# Fitting a nanobody to a SecDF head subdomain

How can one binder suit a surface where exposed aromatic rings sit among acidic and basic side chains? Rings favor close packing, while charges and backbone groups need polar partners to replace the water they lose. This is the problem posed by a site of strands and helices on a SecDF P1 head subdomain domain-containing protein from Barnesiella.

Target sequence: MMNRFICIPLCLFLLSVCNPKKNERPNGWYYITDRVEDSISLEPIVTINDFEEIKLDSAENLKGKFIYQITGHVAADCVEKWADATEHSIGKRIGFVFQDEVICTPCINCRIETGSFAISAQDTDIKSIYWQIVRKIHSR

Starting nanobody: QVQLVESGGGLVQPGGRLRLSCAASGFTFTPDVTQWYRQSPGTERELVAAIFGPRDDTDYGDSVKGRFTISRDNAKTTVYLEMNSLKPEDTATYYCSALGNLKEYWGRGTQVTVSS

Computed backbone of the complex, before any changes:
Amino acid sequence: MMNRFICIPLCLFLLSVCNPKKNERPNGWYYITDRVEDSISLEPIVTINDFEEIKLDSAENLKGKFIYQITGHVAADCVEKWADATEHSIGKRIGFVFQDEVICTPCINCRIETGSFAISAQDTDIKSIYWQIVRKIHSR
Amino acid sequence: QVQLVESGGGLVQPGGRLRLSCAASGFTFTPDVTQWYRQSPGTERELVAAIFGPRDDTDYGDSVKGRFTISRDNAKTTVYLEMNSLKPEDTATYYCSALGNLKEYWGRGTQVTVSS
């Protein structure tokens, strides 16, 4: 009786436990739950692979310091999905997530029908994030 | 219509220096990113250096950091790679690449050989 118990768990244990897959969150835009801080939706609205165009922009502020932001557009086949998602999010926040880190959580004030977005954050190295996104989109 | 042409490769002794050039033609805009890759036979292609963004920010591969410098001459639409303190392991074909609106353009490459 005890020998059967030991043999059975060992075989199943090796097959099912030794190789658990890590959850890897796609980089992209997510819904934000206002009720729980840092809660993001399970599924993305769009991922970085849905981006058609991104640019790194800079501007000089009144103190003479350069600030950076990423601007871009989603691909044409994602524009209606983006518009619907932003409409559903009016008065709420959505979040851009990169490598499991929430980079920014802008408030949404209207339906965005052009597919456009911007990524900016205080105290975050936006130019490094831009470059990493470019590398990931163009990696093998 | 769009074309990237690398030049400046050649044979050099260890500890020597070379300057690679990447001349762009047919572009109606400044590329968002210009970069150098290299590849040796039997290896994967490796990023060497990149120059990007409105203020010409740069990045370098760990193996070349401190020895190589990427720069740009906007008046000539040319990107340079200054290579100092060259080592035999820098022997490779060097490729220029430019990105605009997430579209890639590639040159044909130029050979760099570091040998005594």

However plausible they look, all structures and outcomes here are computed predictions, not measurements. Numbering is sequential along each chain, with no antibody scheme. Mutations are always in the binder, and the partners they touch belong to the target. Each round builds on the running best, initially the starting nanobody, and only mutations from a superior variant carry forward.

## Round 1: F29S, D32F, G53S

In CDR1, F29 has no steady partner and D32 forms a salt bridge with target K55. In CDR2, G53 grazes L56. The variant is far inferior by the score, with no reliable pose. Losing the charge pair may contribute.

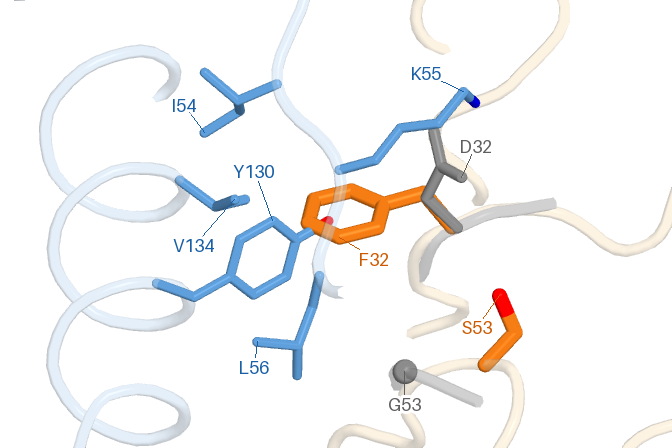
D32F and G53S near target K55, L56 and Y130, with old side chains gray, new ones orange and target residues blue. Each close-up shows one of several predicted models, with close polar atoms joined by dashes; the discussion ignores those that don't recur across predictions.

## Round 2: V33K, D57N, L102V

Binder V33 rests on target W131, binder D57 pairs with K127, and L102 in CDR3 contacts E52, E53, I54, I137 and H138. By the score, the result is far inferior. Its placement is uncertain, and changes across all three loops obscure the cause.

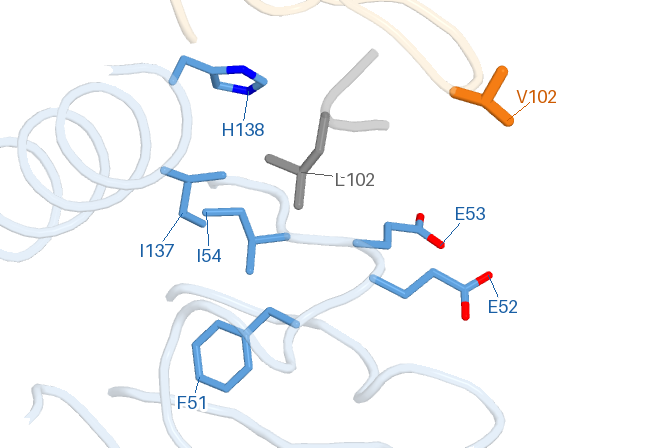
L102V among target F51, I54, I137 and H138.

## Round 3: D32Y

Tyrosine alone replaces the aspartate paired with target K55. This proves far inferior by the score and yields no dependable complex. Lost charge, added bulk or both could be responsible.

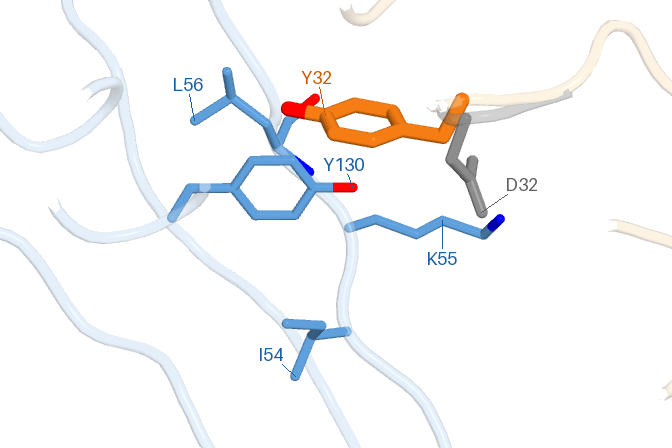
D32Y beside target K55, L56 and Y130.

## Round 4: D32P, A50P, P54L

D32 pairs with target K55, while in CDR2, A50 meets W131 and P54 lies against target L56 and D57. The trio is far inferior by the score and cannot be placed reliably. Rearranging prolines may distort both loops.

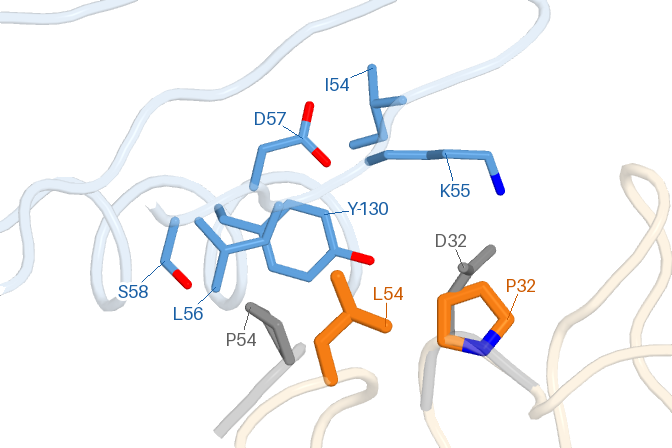
P54L and D32P near target K55, L56 and D57.

## Round 5: D32Y, R55G, N101T

Besides D32's bridge to target K55, this round alters R55, which lies on F66 and Y68, and N101, which touches E53. The score rates it far inferior. No clear pose emerges, as with D32Y alone, so the other mutations remain hard to judge.

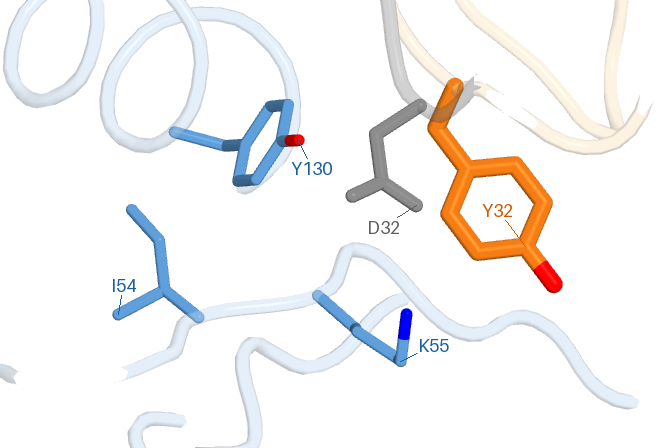
D32Y with target I54, K55 and Y130.

## Round 6: F29S, D32E, R55E

F29 lacks a steady contact, D32 pairs with target K55, and R55 covers F66 and Y68. Their replacements are far inferior by the score, leaving the pose unresolved. Keeping an acid at position 32 is apparently insufficient here.

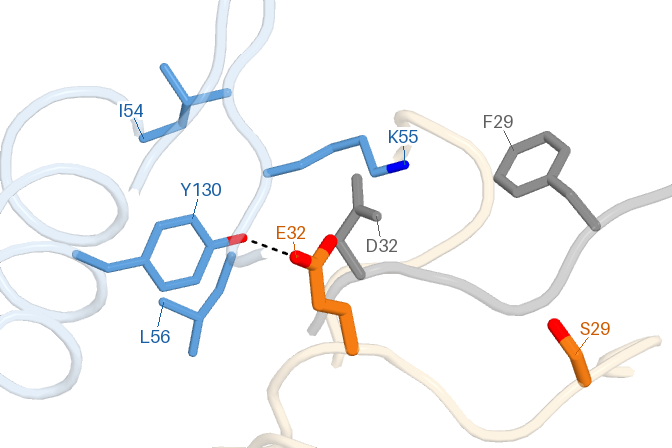
D32E and F29S near target K55 and Y130.

## Round 7: N101G

In CDR3, N101 gives up the side chain that lies against target E53. The variant is superior by the score and becomes the running best. G101 only brushes E52 and E53, so glycine may relieve crowding or permit an easier turn.

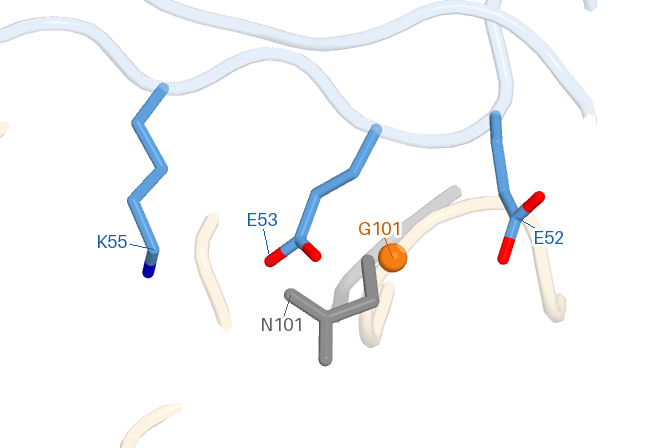
N101G beside target E52, E53 and K55.

## Round 8: D32N

D32 still bridges to target K55 but now also sits near the like-charged E53. Its neutral counterpart, asparagine, is far inferior by the score and gives no trustworthy pose. Since size hardly changes, the charge probably matters in this setting.

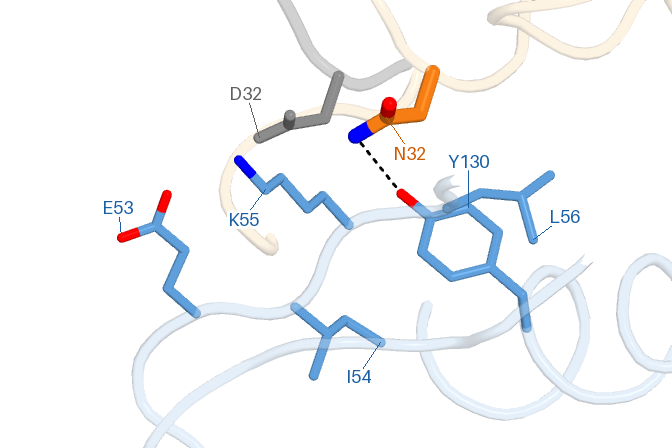
D32N near target E53, K55 and Y130.

## Round 9: D32N, G53S, R55I

D32 pairs with target K55, G53 skims L56, and R55 leans on F66 and Y68. The combination is inferior by the score. N32 hydrogen-bonds to Y130 and the L56 backbone, S53 grazes L56 and Y68, and I55 spans S58, F66, I67 and Y68. However, the salt bridges to target K55 and K127 disappear, perhaps outweighing these gains.

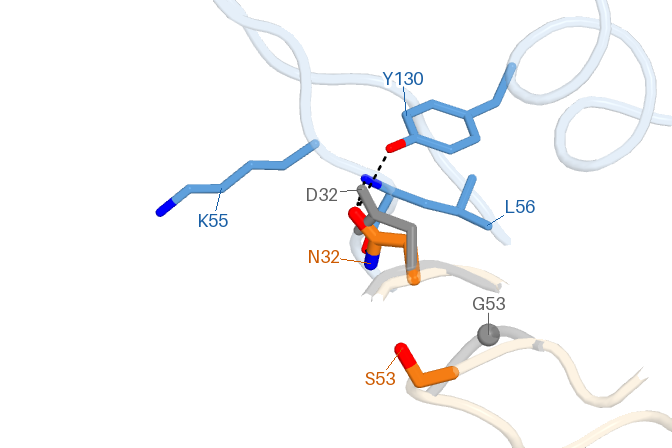
D32N and G53S with target K55, L56 and Y130.

## Round 10: D32G, D59R, G101R

D32 bridges to target K55, D59 in CDR2 hydrogen-bonds to W131, and G101 brushes E52 and E53. This set comes out far inferior by the score. Without a credible pose, there is no telling whether R101 reaches the nearby acids.

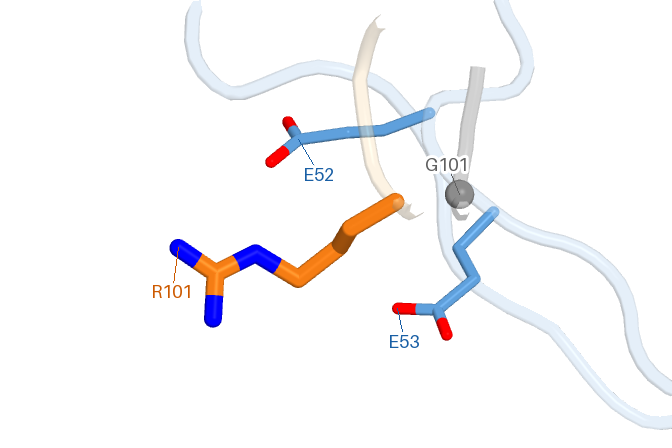
G101R beside target E52 and E53.

## Round 11: D32Y, Q35T, D59A

Q35 and D59 both contact target W131, while D32 pairs with K55. The score places the variant far below the running best, and its pose is uncertain. D32Y, far inferior even alone, could suffice to explain this.

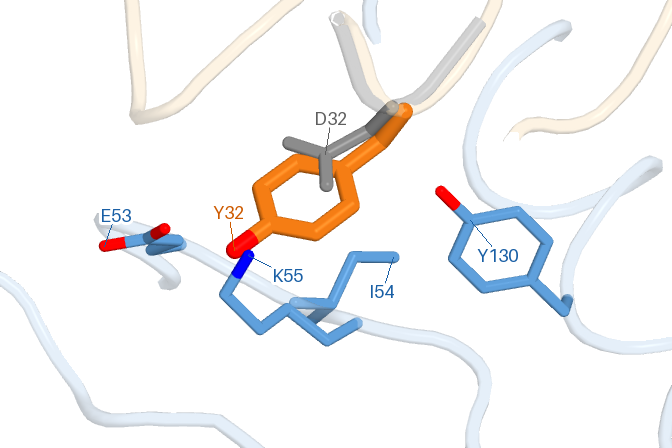
D32Y near target E53, K55 and Y130.

## Round 12: P54G

The P54 ring lies along target L56, D57 and S58. Removing it gives a design far inferior by the score, with no settled placement. Proline probably supplies both packing surface and loop stiffness.

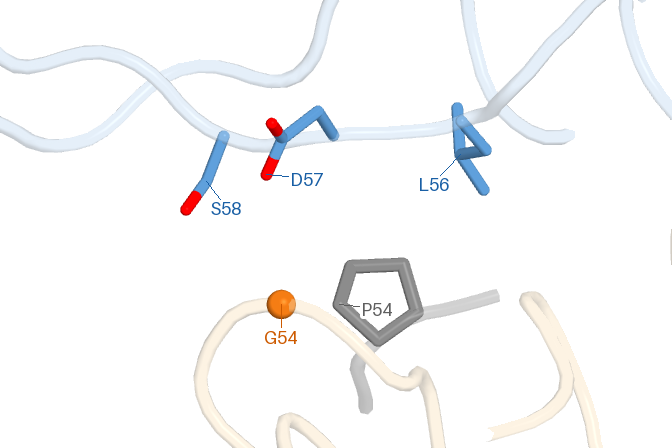
P54G against target L56, D57 and S58.

## Round 13: G53V

G53, lightly touching target L56, gains a branched side chain. By the score, valine is far inferior. It only grazes L56 and Y68. Although D32 gains contacts with L56 and Y130, F52 leaves Y130 and D59 loses its hydrogen bond to W131. Branching may strain CDR2 and displace its neighbors.

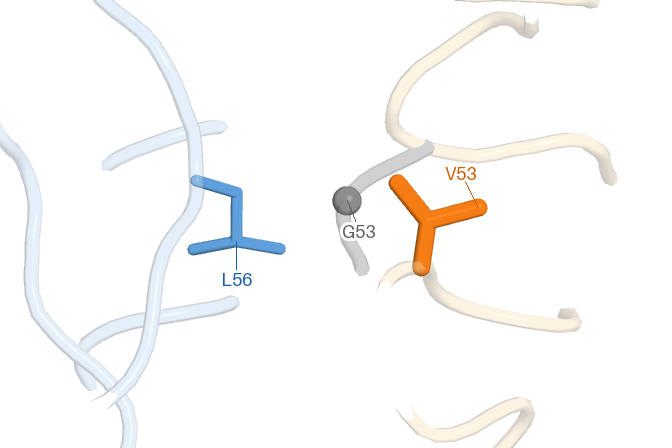
G53V beside target L56.

## Round 14: A50I, F52P, G53S

Within CDR2, A50 touches target W131, F52 nestles against L56, Y130 and W131, and G53 skims L56. The outcome is far inferior by the score, without a convincing pose. Trading the well-packed ring for proline is one plausible cause.

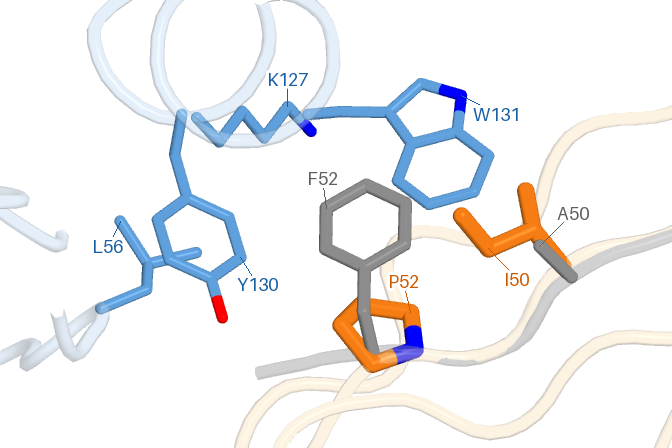
F52P and A50I near target L56, Y130 and W131.

## Round 15: D32N, Q35E, R55I

D32 sits by target K55 and E53, Q35 on W131, and R55 on F66 and Y68. This variant is superior by the score, and all three mutations join the running best.

N32 hydrogen-bonds to Y130 and the L56 backbone, while I55 covers S58, F66, I67 and Y68. E35 hydrogen-bonds to W131 and forms a salt bridge with R135, which framework Y37 also engages. Round 9 shares D32N and R55I, so the new charge pair may make the difference, though that round also carries G53S.

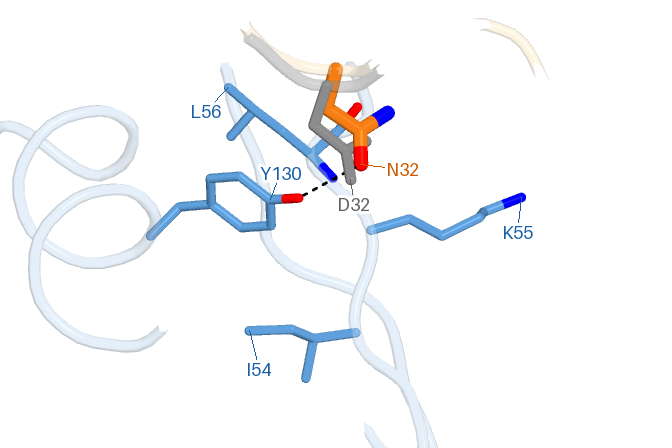
D32N among target K55, L56 and Y130.

## Round 16: N32D, I55R, G100Q

N32, bonded to target L56 and Y130, and I55, packed around F66 and Y68, revert to their starting residues. G100, grazing Y130, becomes glutamine. The score marks this far inferior, and no firm pose results. The reversions may undo a cooperative pair, but G100Q could also contribute.

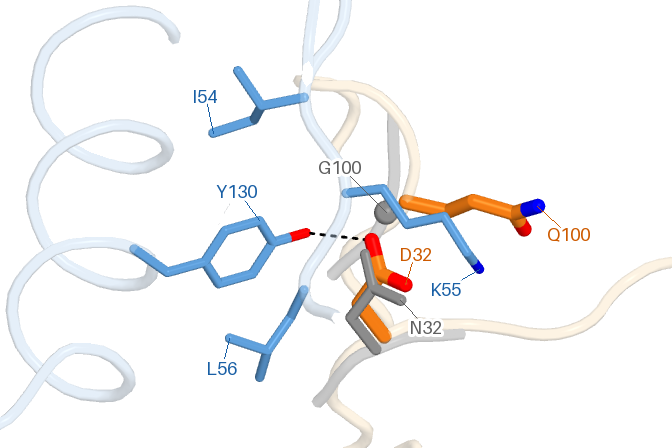
N32D and G100Q near target K55, L56 and Y130.

## Round 17: F29D, G53S, G100W

F29 has no lasting contact, G53 brushes target L56 and Y68, and G100 brushes Y130. Together the mutations are superior by the score and enter the running best. D29 forms a salt bridge with K55, and binder L99 gains packing against Y130, while S53 and W100 touch the target only lightly. Restoring an acidic partner for K55 is a likely benefit, though it is not tested alone.

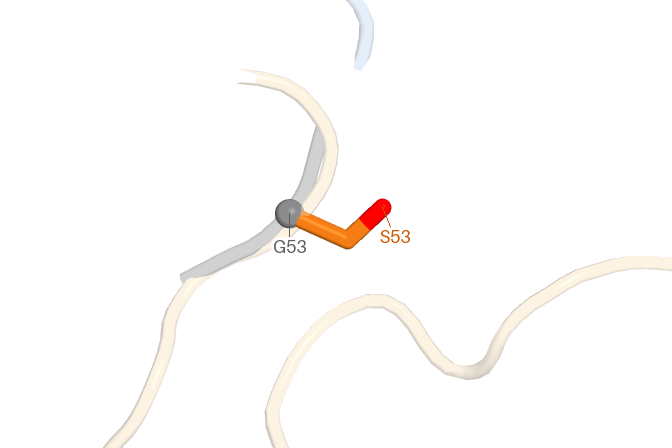
G53S in the binder.

## Round 18: E104R

E104 in CDR3 pairs with target R135 and rests against S139. Reversing its charge is far inferior by the score. R104 scarcely reaches R135, binder S97 loses its hydrogen bond to that residue, and L99 leaves Y130 and W131. Repulsion between the arginines probably shifts the loop.

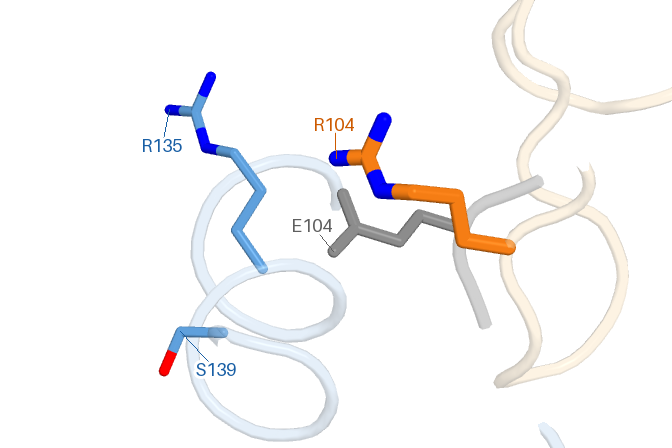
E104R beside target R135 and S139.

## The resulting design

The overall best comes from round 17 and is far superior to the start by the score, with a confidently predicted interface. It carries F29D, D32N, Q35E, G53S, R55I, G100W and N101G.

Final sequence: QVQLVESGGGLVQPGGRLRLSCAASGFTDTPNVTEWYRQSPGTERELVAAIFSPIDDTDYGDSVKGRFTISRDNAKTTVYLEMNSLKPEDTATYYCSALWGLKEYWGRGTQVTVSS

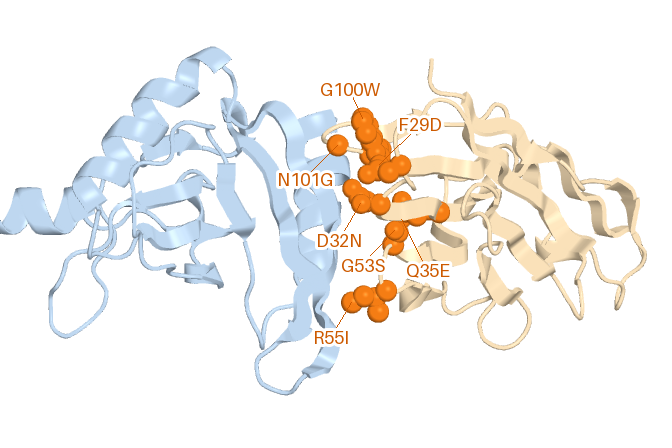
The whole complex, with the target pale blue, the binder pale orange and mutated side chains as orange spheres.

## What this target wants

The predictions favor acids facing the target's bases: binder D29 for K55, and E35 and E104 for R135, supported by hydrogen bonds from Y37 and S97. They also favor nonpolar packing, with binder F52 and L99 around target W131, P54 and I55 near S58 and Y68, and L102 against F51 and I54.

Binder position 32 appears to suit a compact polar residue, chosen in context. Asparagine fares poorly alone but belongs to a favored combination with E35 and I55. Loop shape seems to matter too, with proline preferred over glycine at 54, and glycine over asparagine at 101.

The clearest things to avoid, according to the predictions for single mutations, are a bulky tyrosine at 32, a branched valine at 53, loss of the ring at 54 and a positive arginine at 104.